Engineer: A histidine on a helix sits amid the site we are addressing on the probable adenine phosphoribosyltransferase of Dictyostelium discoideum.

The target sequence is: MQESKYQELQKQAEKSVKESMTLFQDWPNKGVGFQDISNLFLCYDKFSDVLDYYEHRFSDVDLVVGLEARGFILGTAFAQRMKLPMMMIRKKGKLPGPCFRESYKKEYGTDEFEVQEKALSKVVVKPSKKYHVLIMDDILAPGGTMAASIELTKKVLINNGIKDFKISTSLISSIKVLNGKEKIYEKYNDVSVDIIIEM

The starting nanobody, numbered sequentially along its chain, is: QVQLQESGGGLVQPGGSLRLSCAASGFMEEIRLMSWVRQAPGKGLEVVSDISGSTGKTYYADSVRGRFTISRDNAKNTLYLQMNSLKPEDTAVYYCAKLASFTDEIEFEYRGPGTQVTVSS

Here is the predicted structure of the unmutated complex.
């Protein structure tokens, strides 16, 4: 099998992310290495390279889920590119109406994510196809936010009568030493994790 | 239900040209990528080319780059593949498709029945 165009797009996306990534040591606290992808959003061409890769990688997605806050940017851009609906998952207290909630541990304490129980009430489901959901965020750290988001997404899908589904996750980068990818795979053997640059 | 129908295949001499067409019927809208995929005798599937419905960007396998041109007529919902400078190794069944996967394991979401292209002296 020859090298696919998918591999070409992947290499270009990796290059564009690397050129846009800035590392800040000891921010916001001493000992923290912050991976800043803000320049990706400033450069149309580099951002487009990432979306071209996602278009091929996730060509059969039915729903995009964006995680607060930079997942909204990535998720909205991709959903608009692909003419897909997008669902928001937010930090506790940011969404009106009845919500499902999931706690996750962070470096200093715990927090909660939430999603509206009726978030998908206006979404058309194609019953002859396994429903494919893509959860998008910028950085995979220990994986707590992603695990919570997977649980919330499953709850909303089931609550809306969607029982035959597949979940993929997409992140620009990871903090590899925190083993977030491994932790997701340990908990969810049916969820894929796509990371453009593992660091 | 989306149905895809290829046409334009046939027997051609090396160095010749063919233009494949793919008509979609029952096609609803959400074409993100449309692809030409070929299968040579006894070989696996190869993505020859695709075109983004959102950006119009085109992509080609190295084996056909510079010889084949993919295009799409959005008004007619028809996909084309212009094949120039044909070689015996281009002999294959050519499928018009919407793929579910572009990774190492090509997976069709929809495809037509295929059209045979034979390049032979």
């Amino acid at each position: 099998m020859q090298e696919s165009k998918y591999q070409e797009l992947q290499k270009q996306a990796e290059k564009s992310v690397k050129e846009s990534m800035t590392l800040f040591q000891d921010w916001p606290n001493k000992g923290v290495g912050f991976q800043d992808i803000s320049n990706l959003f400033l450069c149309y061409d580099k951002f487009s390279d990432v979306l071209d890769y996602y278009e091929h990688r996730f060509s059969d997605v039915d729903l995009v889920v964006g995680l607060e806050a930079r997942g909204f940017i990535l998720g909205t851009a991709f959903a608009q590119r692909m003419k897909l609906p997008m669902m928001m998952i937010r930090k506790k207290g940011k969404l009106p109406g009845p919500c499902f909630r999931e706690s996750y541990k962070k470096e200093y304490g715990t927090d909660e994510f939430e999603v509206q129980e009726k978030a998908l009430s206006k979404v058309v489901v194609k019953p002859s196809k396994k429903y494919h959901v893509l959860i998008m965020d910028d950085i995979l750290a220990p994986g707590g936010t992603m695990a919570a988001s997977i649980e919330l997404t499953k709850k909303v899908l089931i609550n809306n009568g969607i029982k035959d589904f597949k979940i993929s996750t997409s992140l620009i980068s990871s903090i590899k030493v925190l083993n977030g990818k491994e932790k997701i795979y340990e908990k969810y053997n049916d969820v894929s994790v796509d990371i453009i640059i593992e660091m | 239900q989306v149905q895809l129908q290829e046409s334009g295949g046939g027997l051609v001499q090396p160095g010749g040209s063919l233009r494949l067409s793919c008509a979609a019927s029952g096609f609803m809208e959400e074409i993100r990528l449309m692809s030409w995929v070929r299968q040579a005798p006894g070989k696996g599937l190869e993505v020859v080319s695709d075109i983004s419905g959102s950006t119009g960007k085109t992509y080609y396998a190295d084996s056909v780059r510079g010889r084949f041109t993919i295009s799409r007529d959005n008004a007619k919902n028809t996909l084309y593949l212009q094949m120039n400078s044909l070689k015996p190794e281009d002999t294959a069944v050519y499928y018009c498709a919407k793929l579910a996967s572009f990774t190492d394991e090509i997976e069709f979401e929809y495809r037509g029945p295929g059209t045979q292209v034979t390049v032979s002296s």

Analyst: Every structure and outcome here is inferred from computed predictions, with nothing measured. That histidine, the target's His56, initially touches the binder's Leu33 in CDR1, Asp50 and Tyr59 in CDR2, and Phe102 in CDR3.

Engineer: Is the predicted effect of A100S/F102N, in CDR3, enhancing, neutral or detrimental?

Analyst: Detrimental. In the parent, our best design so far, Ala100 rests against target Asp60, and Phe102 against target His56 and Ser59. The polar replacements may weaken that packing, but they yield no reliable pose.

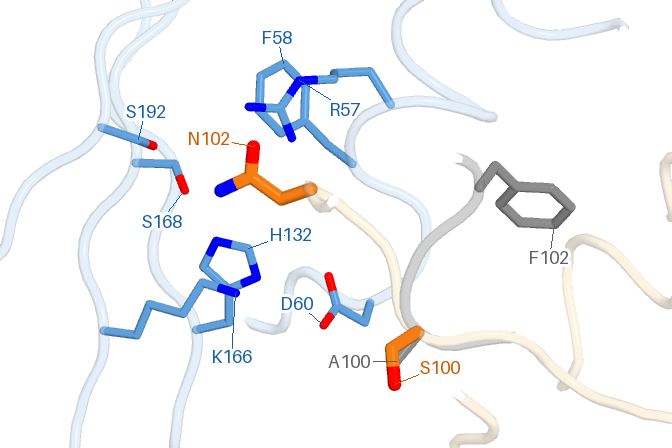
A100S/F102N overlaid on the parent's pose near target Arg57 and Asp60, with old side chains gray, new ones orange and target residues blue. In every panel, a dashed line is a polar contact in that particular model; the text follows the consensus of the predictions, so the two can differ.

Engineer: How does A100V change predicted affinity?

Analyst: It probably lowers it. Branched valine may crowd target Asp60, though its placement is uncertain.

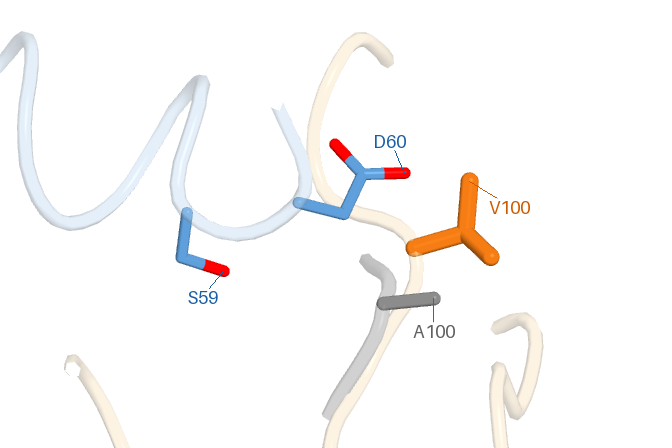
A100V beside target Ser59 and Asp60.

Engineer: Is L33H/F102L predicted to be better, worse or tied?

Analyst: Worse. Both original residues contact target His56, with Leu33 also against target Glu55. Without a dependable pose, disturbed packing there is only a guess.

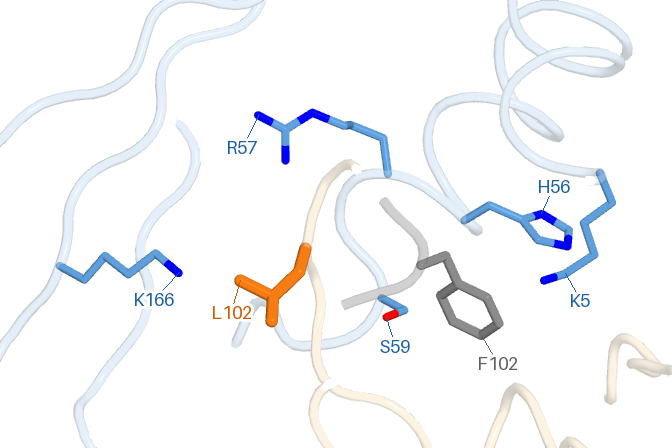
F102L overlaid on the parent's pose near target His56 and Ser59.

Engineer: Is F102R expected to bind more tightly than the parent?

Analyst: Yes, far more tightly, and it becomes the parent. Arg102 still lies against target His56, reaches target Tyr6, and hydrogen-bonds through its backbone to target Arg57. Neighbouring Ser101 gains contacts with target Phe58 and Ser59, although binder Asp50 loses its bond to the histidine. The long, flexible arginine may let CDR3 settle more closely.

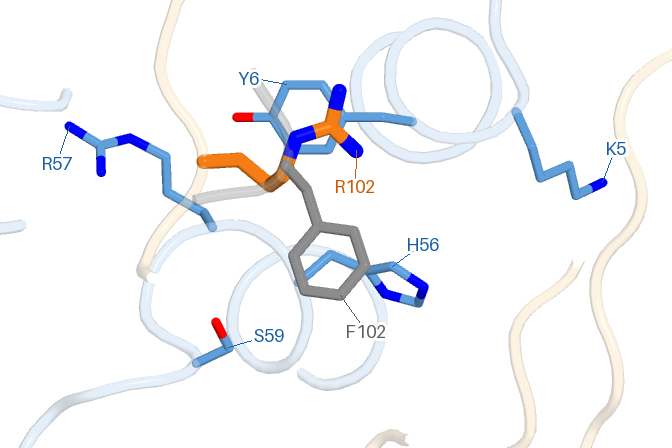
F102R among target Tyr6, His56 and Arg57.

Engineer: How would you classify the modelled effect of L33Y?

Analyst: Strongly detrimental. Leu33 fits against target His56, where tyrosine may be too bulky, but no trustworthy pose confirms this.

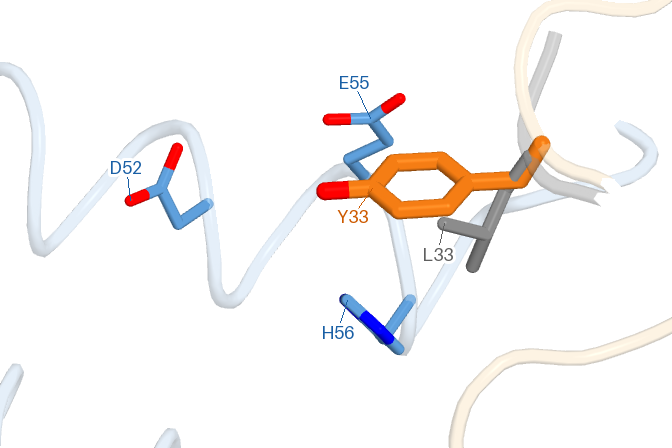
L33Y overlaid on the parent's pose near target Glu55 and His56.

Engineer: What does R32K/S101G/R102Y do to computed affinity?

Analyst: It probably lowers it greatly. The mutations affect CDR1's contact with target Leu84 and CDR3's hydrogen bonds to target Arg57, Ser59 and Asp60. The variant cannot be placed confidently, and no single mutation can be blamed.

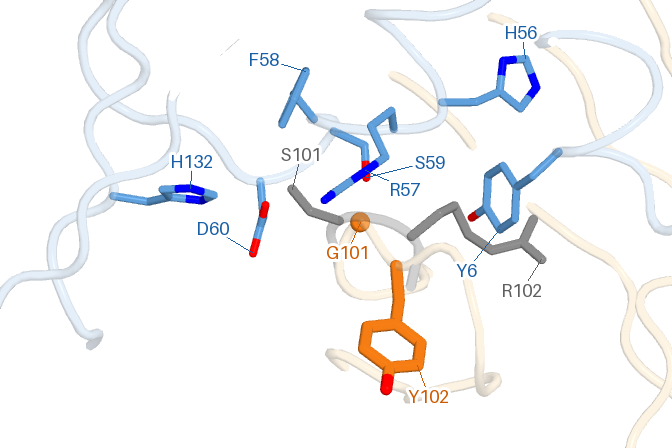
S101G/R102Y near target Tyr6, His56 and Ser59.

Engineer: Tag the prediction for R32Q/K98L/S101E: better, worse or tie?

Analyst: Much worse, with no settled pose. Leucine cannot reproduce the bond from Lys98, in CDR3, to the backbone of target Ser59, and Glu101 may be repelled by target Asp60.

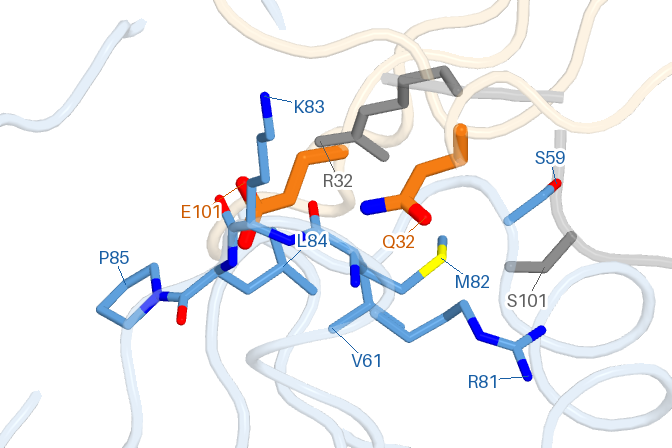
R32Q/S101E overlaid on the parent's pose near target Ser59 and Leu84.

Engineer: Does S101N/R102K/E109Y bind more tightly in the prediction?

Analyst: No, far less tightly. Lysine keeps the charge of Arg102 but lacks its flat guanidinium group, asparagine enlarges Ser101, and tyrosine removes a CDR3 acid beside target Lys129. Any could matter, as the new contacts are unresolved.

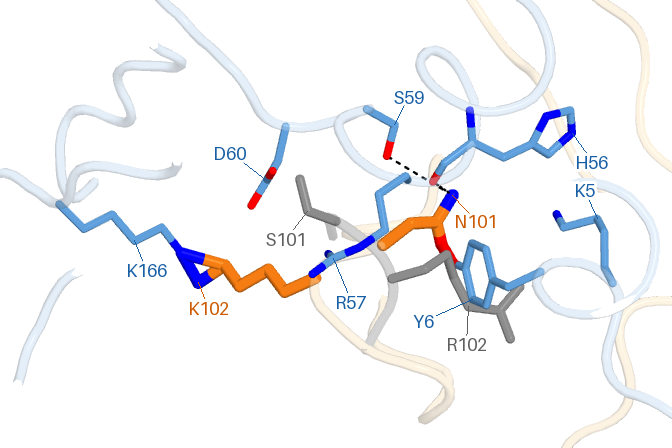
S101N/R102K near target Tyr6, His56 and Asp60.

Engineer: Is L33Y/Y59N/S101Y computed as enhancing, neutral or detrimental?

Analyst: Severely detrimental, leaving the pose uncertain. L33Y is already costly alone, and Y59N removes a ring lying against target Lys5, Leu9 and His56. The effect of Tyr101 cannot be separated.

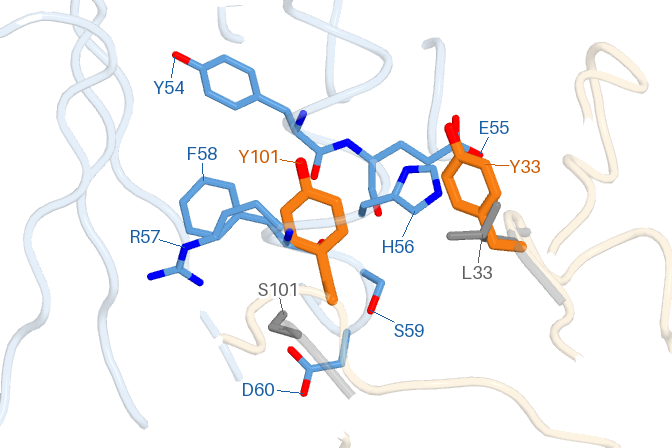
L33Y/S101Y overlaid on the parent's pose near target His56 and Ser59.

Engineer: How does L99Q/R102F/E109H alter expected affinity?

Analyst: It probably lowers it sharply. Restoring Phe102 undoes the earlier gain, which may be explanation enough. However, the other mutations alter residues touching target Ser59 and Lys129, and no clear pose emerges.

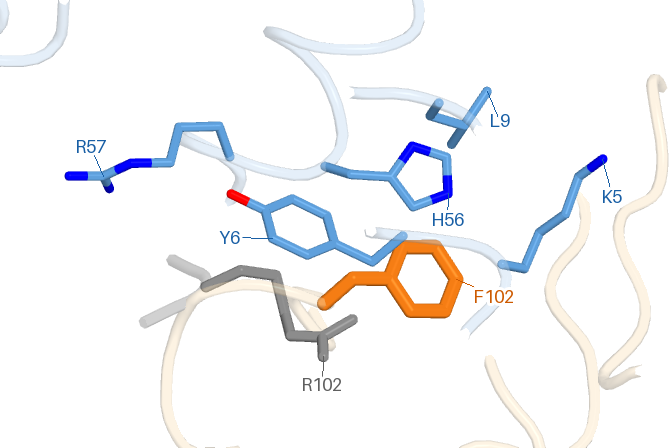
R102F overlaid on the parent's pose near target Tyr6 and His56.

Engineer: Better, worse or a predicted tie for S101G alone?

Analyst: About a tie, so the parent stays. Ser101 touches target Phe58 and bonds to target Ser59 and Asp60. Glycine keeps only a backbone bond to that aspartate, and binder Ala100 loses its bond to target Ser59. Apparently the serine is dispensable in this parent.

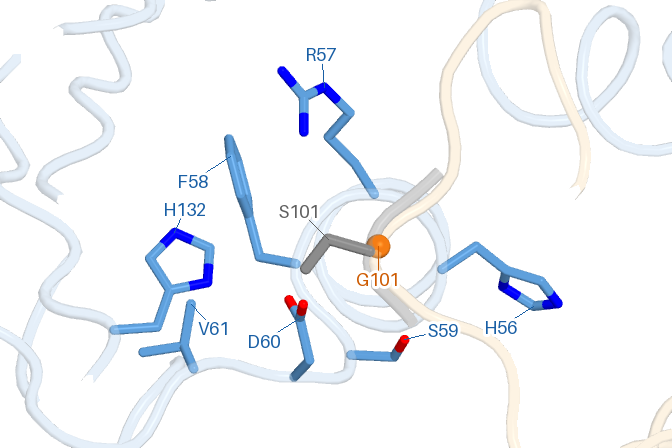
S101G beside target Phe58, Ser59 and Asp60.

Engineer: Is I31G/D104E predicted to bind more tightly?

Analyst: Yes, and both mutations carry forward. Neither original residue contacts the target steadily. Gly31, in CDR1, only grazes target Glu55 and Arg81 through Lys83, while Glu104, in CDR3, makes no lasting contact. The contacts do not explain this gain.

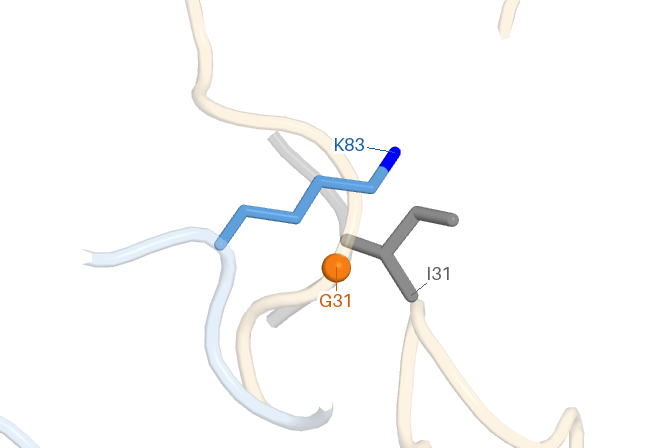
I31G near target Lys83.

Engineer: On this parent, how is the computed effect of S101G classified?

Analyst: Detrimental. Glycine again keeps only its backbone bond to target Asp60. This time the backbone of Arg102 also trades a bond with target Arg57 for bonds with target Tyr6 and His56, and binder Glu29 approaches target Asp62. Repulsion between those acids might contribute.

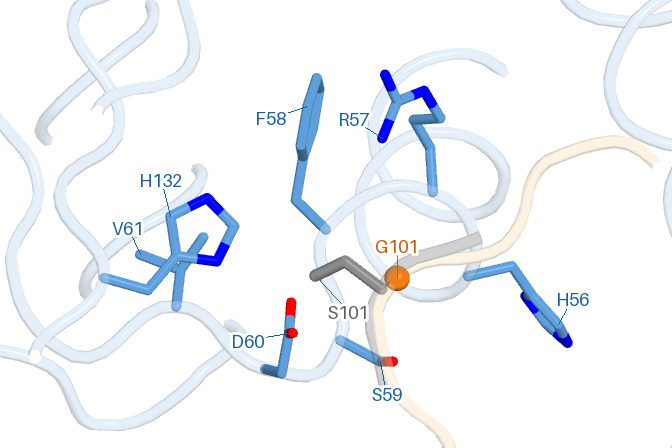
S101G near target His56, Arg57 and Asp60.

Engineer: How does E30D/A100K/S101G change modelled affinity?

Analyst: It probably raises it, making this the parent. Asp30, in CDR1, gives up a salt bridge to target Lys83, and Lys100 only brushes target Ser59 and Asp60. However, the Gly101 backbone bonds to both, and binder Arg32 now rests against the aspartate. Extra positive charge near that acid may help, but this round isolates no mutation.

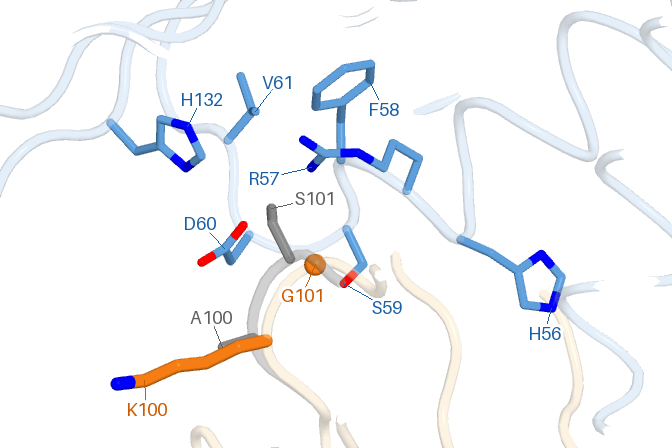
A100K/S101G near target Ser59 and Asp60.

Engineer: Which tag fits the prediction for R32Q/S54R?

Analyst: Far worse, with no credible pose. Arg32 bonds to the backbone of target Ser59, and Ser54, in CDR2, to that of target Arg81. Losing a positive charge beside target Asp60 could hurt, as could placing one arginine against another.

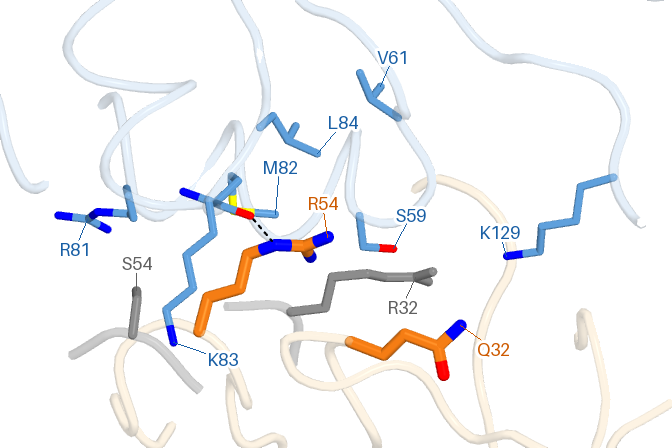
R32Q/S54R near target Ser59 and Arg81.

Engineer: Would D30E/G31K/R102W be expected to bind more tightly?

Analyst: No, much less tightly. Glu30 regains the salt bridge to target Lys83, Lys31 bonds to the backbone of target Gln80, and Trp102 lies against target Tyr6, Gln10, Tyr53 and Arg57. Yet the pose shifts: position 102 leaves target His56, Arg32 leaves target Ser59 and Asp60, and Tyr59 leaves target Leu9. The new contacts apparently fail to compensate.

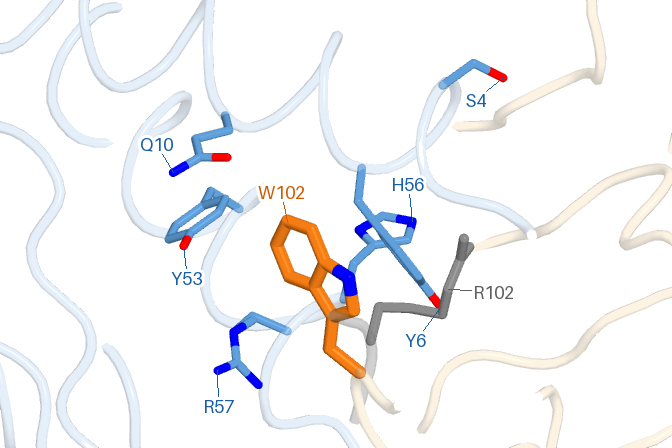
R102W among target Tyr6, Gln10, Tyr53 and Arg57.

Engineer: Is D30Y/Y110S modelled as enhancing, neutral or detrimental?

Analyst: Detrimental. Tyr30 leans on target Lys83 but offers it no negative charge, while Ser110, in CDR3, loses a faint contact with target Lys129. Either could contribute.

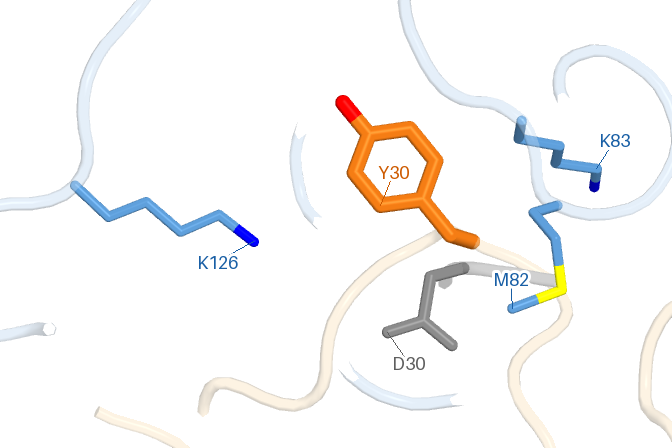
D30Y near target Met82 and Lys83.

Engineer: Which design is best overall?

Analyst: The one carrying E30D/I31G/A100K/S101G/F102R/D104E, which is predicted to bind far better than the start and has a confidently modelled interface.

Its sequence is: QVQLQESGGGLVQPGGSLRLSCAASGFMEDGRLMSWVRQAPGKGLEVVSDISGSTGKTYYADSVRGRFTISRDNAKNTLYLQMNSLKPEDTAVYYCAKLKGRTEEIEFEYRGPGTQVTVSS

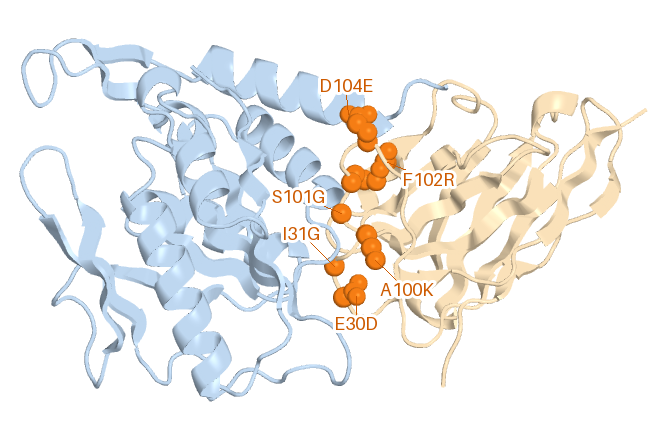
The whole final complex, with the target pale blue, the binder pale orange and side chains that differ from the start as orange spheres.

Engineer: What does this target want from a binder?

Analyst: The predictions favor packing around target His56 from the binder's aliphatic Leu33, aromatic Tyr59 and long Arg102, the only residue shown to help by itself. They also favor CDR3 backbone bonds to target Ser59 and Asp60, with binder Arg32 alongside. Position 101 seems best kept small, although glycine features in a gain only together with Asp30 and Lys100.

Around that core, the best design keeps small, polar Ser52 and Ser54 by target Glu55 and Arg81, and salt bridges from Lys57 to target Asp52 and from Glu109 to target Lys129, none tested alone.

The predictions disfavor tyrosine at binder position 33 and, in the starting design, valine at 100. Every combination replacing Arg32 or Arg102 also fares far worse, even one that forms new contacts elsewhere.